# A nanobody against a Chitinophaga helix-turn-helix transcriptional regulator

The target, a helix-turn-helix transcriptional regulator from Chitinophaga: MKINYSSTLSWLRKRKCYTQQQVADYVHVSRPTYVSWEQNTGDLPLSKMVLLAQLYELSLTQFVNLILAENDIHPAEQAQGEILLMNISKDIAQIKELLSNASQTPPTIE

The starting nanobody, numbered sequentially along its chain: QVQLQESGGGLVQPGGSLRLSCAASGTIRLEYLAGWYRQAPGKERELVASILFDDSTEYAESVEGRFTISRDNVKNTLYLQMNSLKPEDTAMYYCRDWRDDSWGQGTQVTVSS

Predicted starting complex, target first:
Amino acid sequence: MKINYSSTLSWLRKRKCYTQQQVADYVHVSRPTYVSWEQNTGDLPLSKMVLLAQLYELSLTQFVNLILAENDIHPAEQAQGEILLMNISKDIAQIKELLSNASQTPPTIE
Amino acid sequence: QVQLQESGGGLVQPGGSLRLSCAASGTIRLEYLAGWYRQAPGKERELVASILFDDSTEYAESVEGRFTISRDNVKNTLYLQMNSLKPEDTAMYYCRDWRDDSWGQGTQVTVSS
């Protein structure tokens, strides 16, 4: 296992002043399972990433980009959309696609 | 060792303004998720404002409309513009990067007539 979540999860939880138990309850896992994510010893499922993003009032793209940055992956602006499509289930990418398709225009004036 | 250096605090009258700065060095990257916290005497630290890589911001209810967080990614510096200061804003102010689990010295803000 090689994806780290601890800084992202701990910061966001402490920002809202939630306990680990409160977050575990929200995402419907046991406290030990949640703690394993904060300790980088367990895998965080995509379905739970969706719930965590909702809990912290972030888009899934914002949430995933923090995890990528924690793991020293620094996507360019355009690559954020590509990473979302490649690393997140197709269902979540539909939301990003809907938003981006609202502006079907080529690169414009600088 | 990685360091965050807060500055810009001081004594100010109610209704006044201050601009806090936080300079980061080493491997700290304020460009992803960073924020300002404060701690009043006898109270726990609380989040005041945070800013994400896409410039979206979040504010505590008690400061919304009066404080503005910003950053300069070239200088690796985080700012907090504090307007319409009230005595209840008196506290030691700290900046933090989301990956750093340590606190700096802070900068004192005192709002008193």

Every structure and effect described here came from computational prediction, and none was measured.

## CDR3 and the target's D72

Trial 1 changed R to K at position 99 of the binder, where the arginine lay against the target's E70 and formed a salt bridge with D72. Predicted binding improved, and this became the working design. K99 kept the bridge and hydrogen-bonded to the target's A69 backbone, so the slimmer cation may have fitted better, although contacts elsewhere also shifted.

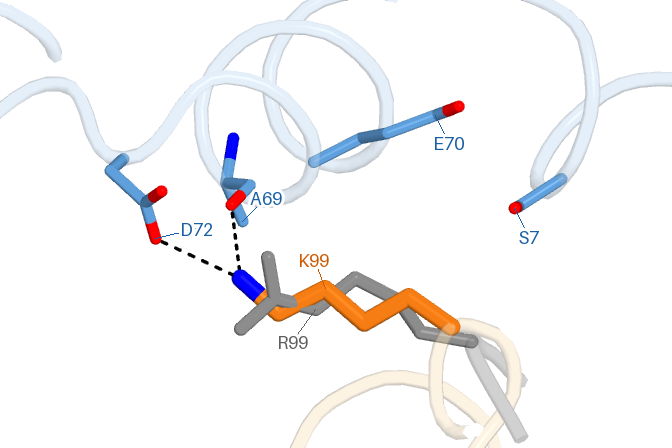
R to K at position 99 near target A69, E70 and D72, with the old side chain gray, the new one orange and target residues blue. Each close-up shows one of several predicted models, with close polar atoms joined by dashes; the text counts only contacts that most of the models share.

## Around the target's W11, R15 and A69

Trial 2 combined Y to H at position 32 with D to M at position 97. Y32 rested on the target's L66 and A69, while D97 only grazed its W11. The modelled interaction got much weaker, and the pair was dropped. With no reliable pose, neither substitution could be singled out.

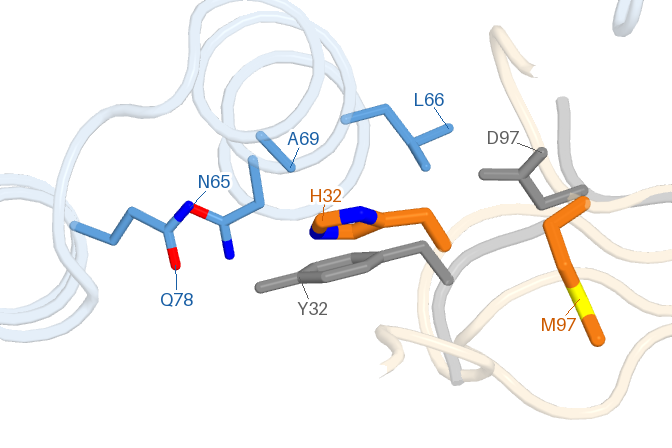
Y to H at position 32 and D to M at position 97, overlaid on the earlier pose near target L66 and A69.

Trial 3 tried S to Y at position 50, which touched the target's R15, and D to I at position 97, beside its W11. The variant was predicted to bind far more weakly and was discarded. Its placement was uncertain, but tyrosine may have been too large for the serine's space.

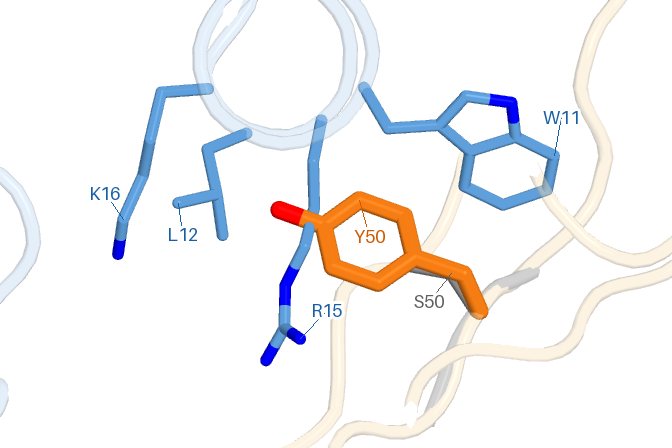
S to Y at position 50, overlaid on the earlier pose near target W11 and R15.

Trial 4 made two CDR2 substitutions, S to I at position 50 and S to I at position 56. Both serines met the target's R15, S56 through side-chain and backbone hydrogen bonds. The pair was computed to be strongly unfavorable and was not kept. No dependable pose emerged, though isoleucine has no hydroxyl to offer an arginine.

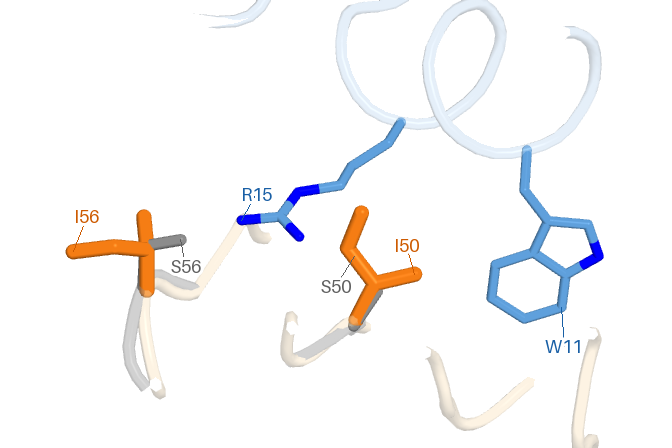
S to I at positions 50 and 56, overlaid on the earlier pose near target W11 and R15.

Trial 5 paired W to A at position 98 with K to N at position 99. W98 contacted the target's S7, T8, W11, A69 and E70, and K99 bridged to D72. Predicted binding was greatly reduced, so the working design stood. The pose was unclear, perhaps because a broad ring and a charge had vanished together.

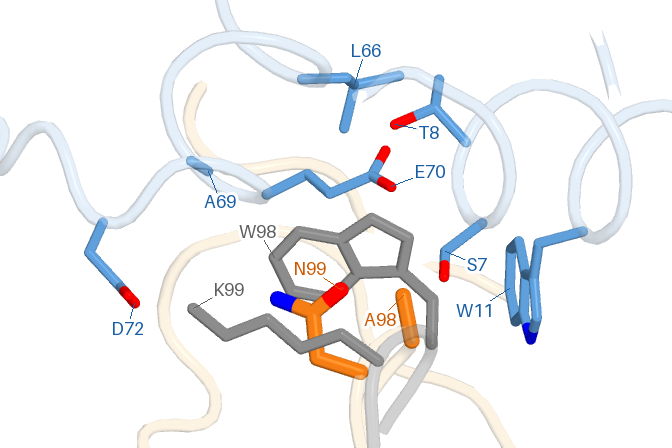
W to A at position 98 and K to N at position 99, near target T8, W11 and D72.

Trial 6 changed G to L at position 35, at the fringe of the target's W11. This was predicted to be deleterious and was left behind. The model could not place the binder reliably; possibly there was little room for a side chain here.

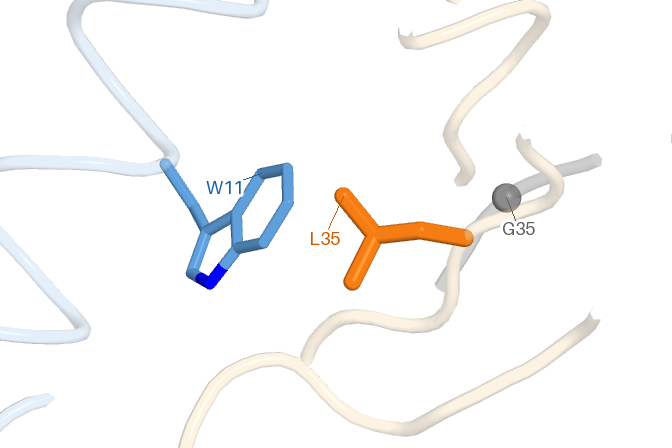
G to L at position 35, near target W11.

Trial 7 substituted I to Y at position 51, which only brushed the target's R15. The modelled interaction weakened sharply, with no trustworthy pose, and I51 stayed. So slight a contact did not explain the result. This residue usually faces a nanobody's core, where tyrosine might have distorted CDR2.

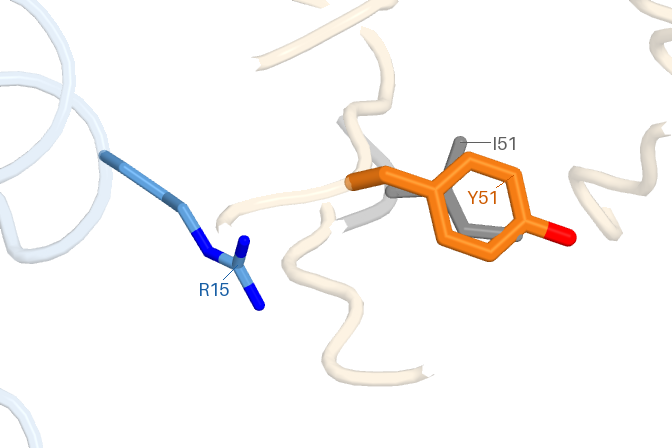
I to Y at position 51, overlaid on the earlier pose near target R15.

Trial 8 changed L to D at position 33, where the leucine leaned on the target's W11. Predicted binding fell steeply, and the leucine was retained. The geometry was unresolved, but burying a carboxylate in place of a hydrophobic contact would probably have been costly.

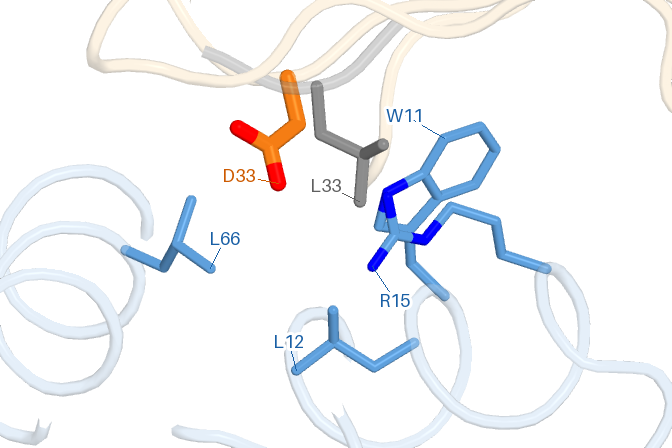
L to D at position 33, near target W11, L12 and R15.

## CDR2 and its neighbors, from the target's K16 to L66

Trial 9 brought Y to H at position 32 together with L to Y at position 52. Y32 touched the target's L66 and A69, and L52 its R15. The pair was predicted to be highly deleterious and was set aside without a credible pose. Histidine 32 had also featured in trial 2, but was never tested alone.

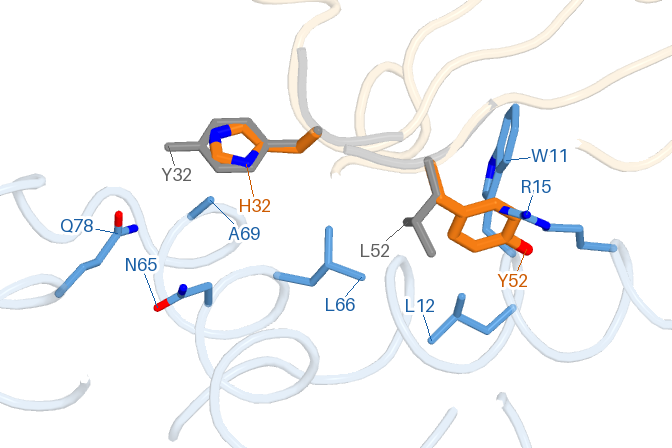
L to Y at position 52 and Y to H at position 32, overlaid on the earlier pose near target R15, L66 and A69.

Trial 10 made E to I at position 58 and K to R at position 99. E58 formed a salt bridge with the target's K16, and K99 with its D72. Predicted binding was much reduced, and both were rejected. The pose was uncertain, but removing an acid beside a basic patch probably added to the cost of reversing trial 1.

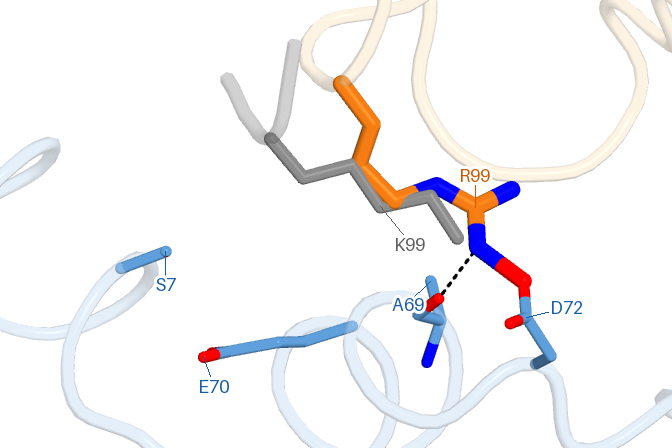
K to R at position 99, near target A69, E70 and D72.

Trial 11 changed F to R at position 53, whose ring sat against the target's Q62 and L66. The variant was predicted to bind more weakly and was not adopted. No firm pose was found, though a charged side chain plausibly suited this partly hydrophobic surface less well.

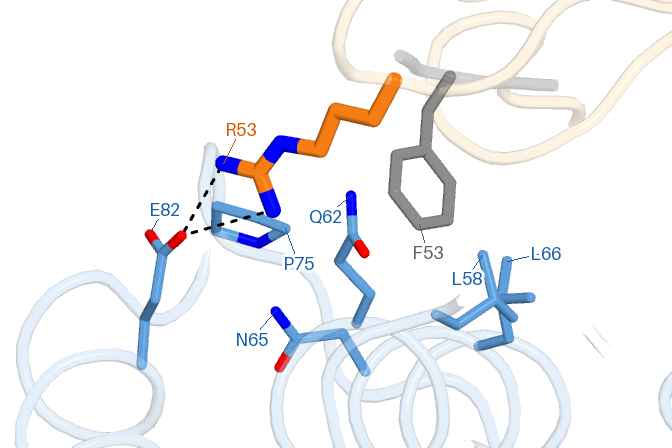
F to R at position 53, near target L58, Q62 and L66.

Trial 12 tried S to W at position 56, a hydrogen-bonding partner of the target's R15. It was computed to be unfavorable, so the serine remained. The binder's placement was doubtful, and the bulky indole may have disrupted the polar contact.

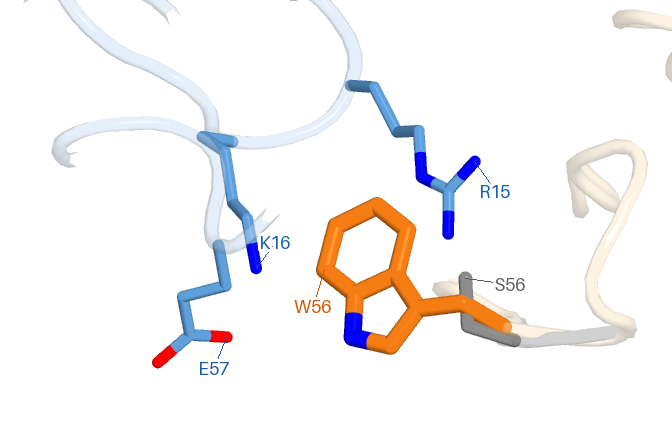
S to W at position 56, overlaid on the earlier pose near target R15 and K16.

Trial 13 combined L to D at position 52, against the target's R15, with D to Y at position 97, marginally touching its W11. The modelled interaction got far weaker, and the pair was dropped. An acid near R15 was apparently not enough, but without a reliable pose the cause stayed open.

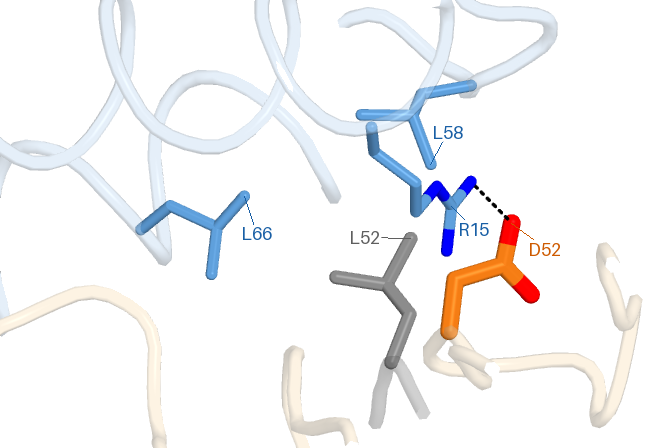
L to D at position 52, near target R15, L58 and L66.

Trial 14 paired E to L at position 58 with D to N at position 97. E58 met the target's R15 and K16, while D97 skimmed its W11. Predicted binding dropped heavily, leaving the working design in place. No convincing pose resulted; as in trial 10, losing the bridge to K16 may have contributed.

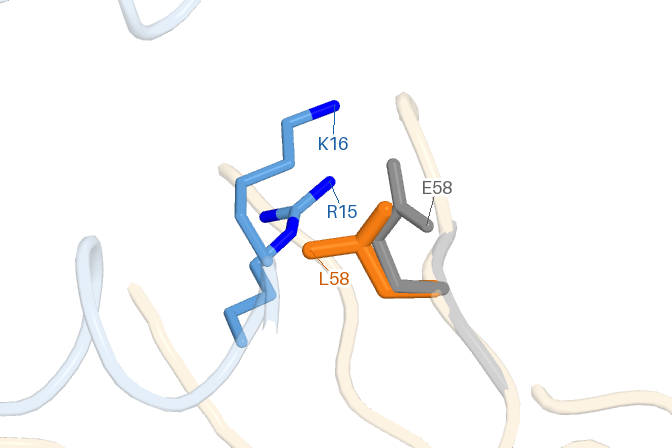
E to L at position 58, overlaid on the earlier pose near target R15 and K16.

## The loops facing the target's W11, R15 and H74

Trial 15 made G to P at position 35 and R to K at position 96, both in faint contact with the target's W11. The pair was predicted to be deleterious and was discarded. The pose was unreliable and the old contacts explained little, though proline could have strained the strand.

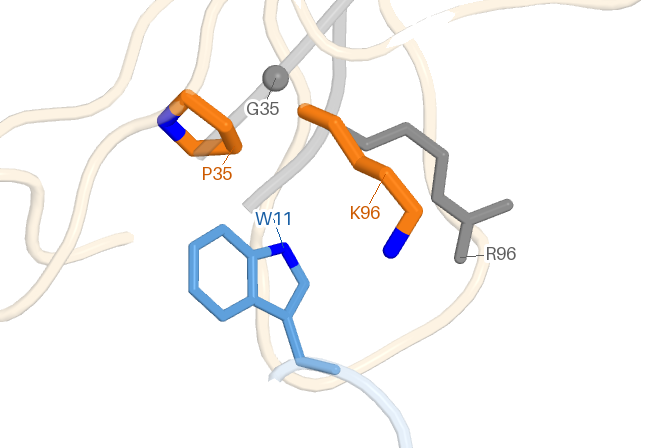
G to P at position 35 and R to K at position 96, near target W11.

Trial 16 combined S to D at position 56 with W to H at position 98. S56 hydrogen-bonded to the target's R15, and W98 spread across S7, T8, W11, A69 and E70. The variant was predicted to bind much more tightly and became the working design. D56 kept the backbone hydrogen bond to R15 and added a salt bridge. H98 still touched the target's T8 and W11 and hydrogen-bonded to its L66 backbone. Charge pairing and a more compact polar ring could both have helped, but neither was isolated.

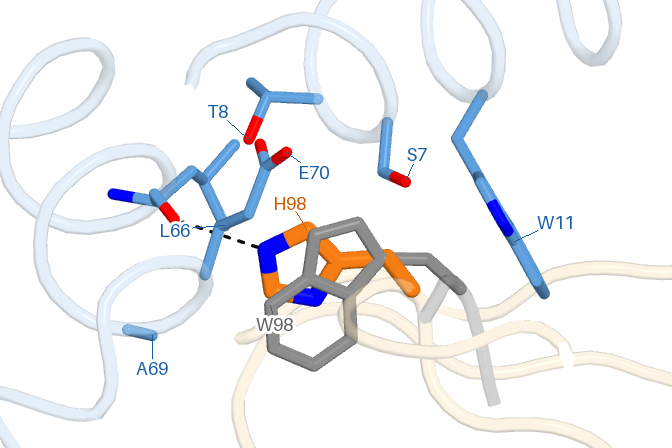
W to H at position 98, near target T8, W11 and L66.

Trial 17 made T to S at position 27 and D to S at position 101, neither of which touched the target consistently. The modelled interaction got stronger, and both were carried forward. The serines made no steady contacts either, but the binder's R29 gained a salt bridge with the target's E77, and its D100 a hydrogen bond to W11. The benefit was probably indirect, perhaps through loop shape.

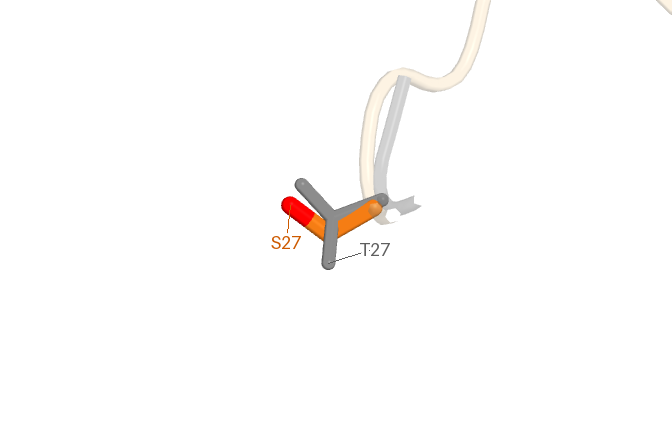
T to S at position 27, with no target residue near enough to draw.

Trial 18 tried R to H at position 29 and F to Y at position 53. R29 touched the target's H74 and bridged to E77, while F53 covered L58, Q62 and L66. Predicted binding was reduced, and the pair was not kept. H29 held on to H74 but lost the bridge, and Y53 hydrogen-bonded to the Q62 backbone but left L58. Those losses may have outweighed the new bond.

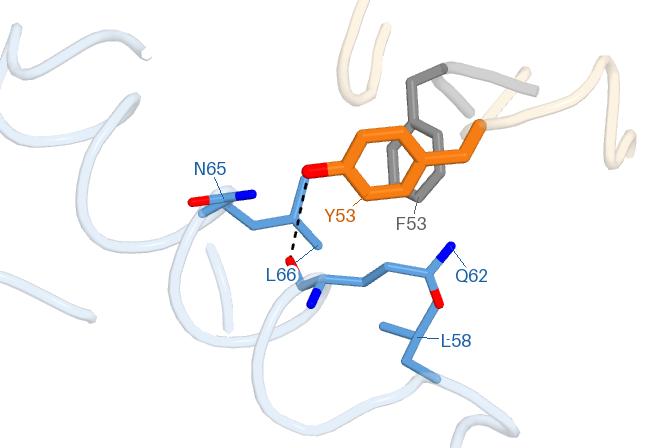
F to Y at position 53, near target L58, Q62 and L66.

## The whole interface

The best design came from trial 17 and carried S27, D56, H98, K99 and S101. It had a confidently modelled interface and was predicted to bind far more tightly than the starting nanobody.

Its sequence: QVQLQESGGGLVQPGGSLRLSCAASGSIRLEYLAGWYRQAPGKERELVASILFDDDTEYAESVEGRFTISRDNVKNTLYLQMNSLKPEDTAMYYCRDHKDSSWGQGTQVTVSS

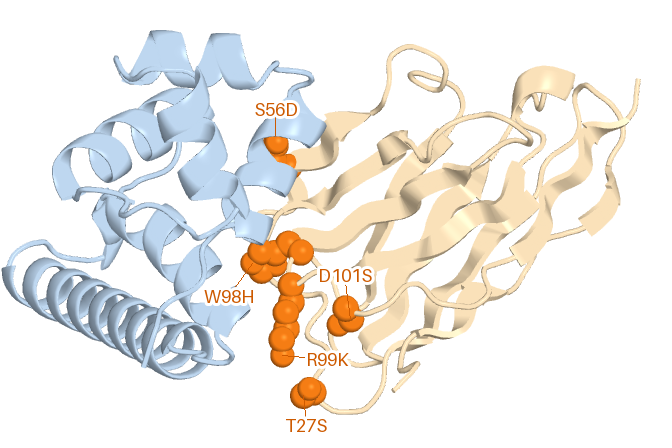
The final complex, with the target pale blue, the binder pale orange and side chains that differ from the start as orange spheres.

The predictions favored a hydrophobic center with matched charges around it. The binder's L33, Y37, L47 and H98 surrounded the target's W11, while Y32, L52 and F53 covered its L66. Acids at binder positions 56 and 58 paired with the target's R15 and K16. Bases at 29 and 99 met its E77 and D72, with lysine preferred at 99. The favored design also had a compact polar ring at 98 and a small hydrogen-bonding residue at 50.

The predictions argued against aspartate at binder position 33, arginine at 53, and bulky residues at 35, 51 and 56. Variants that replaced Y32, S50, L52, E58 or D97 also fared poorly, but always carried a second substitution, so those warnings were less certain.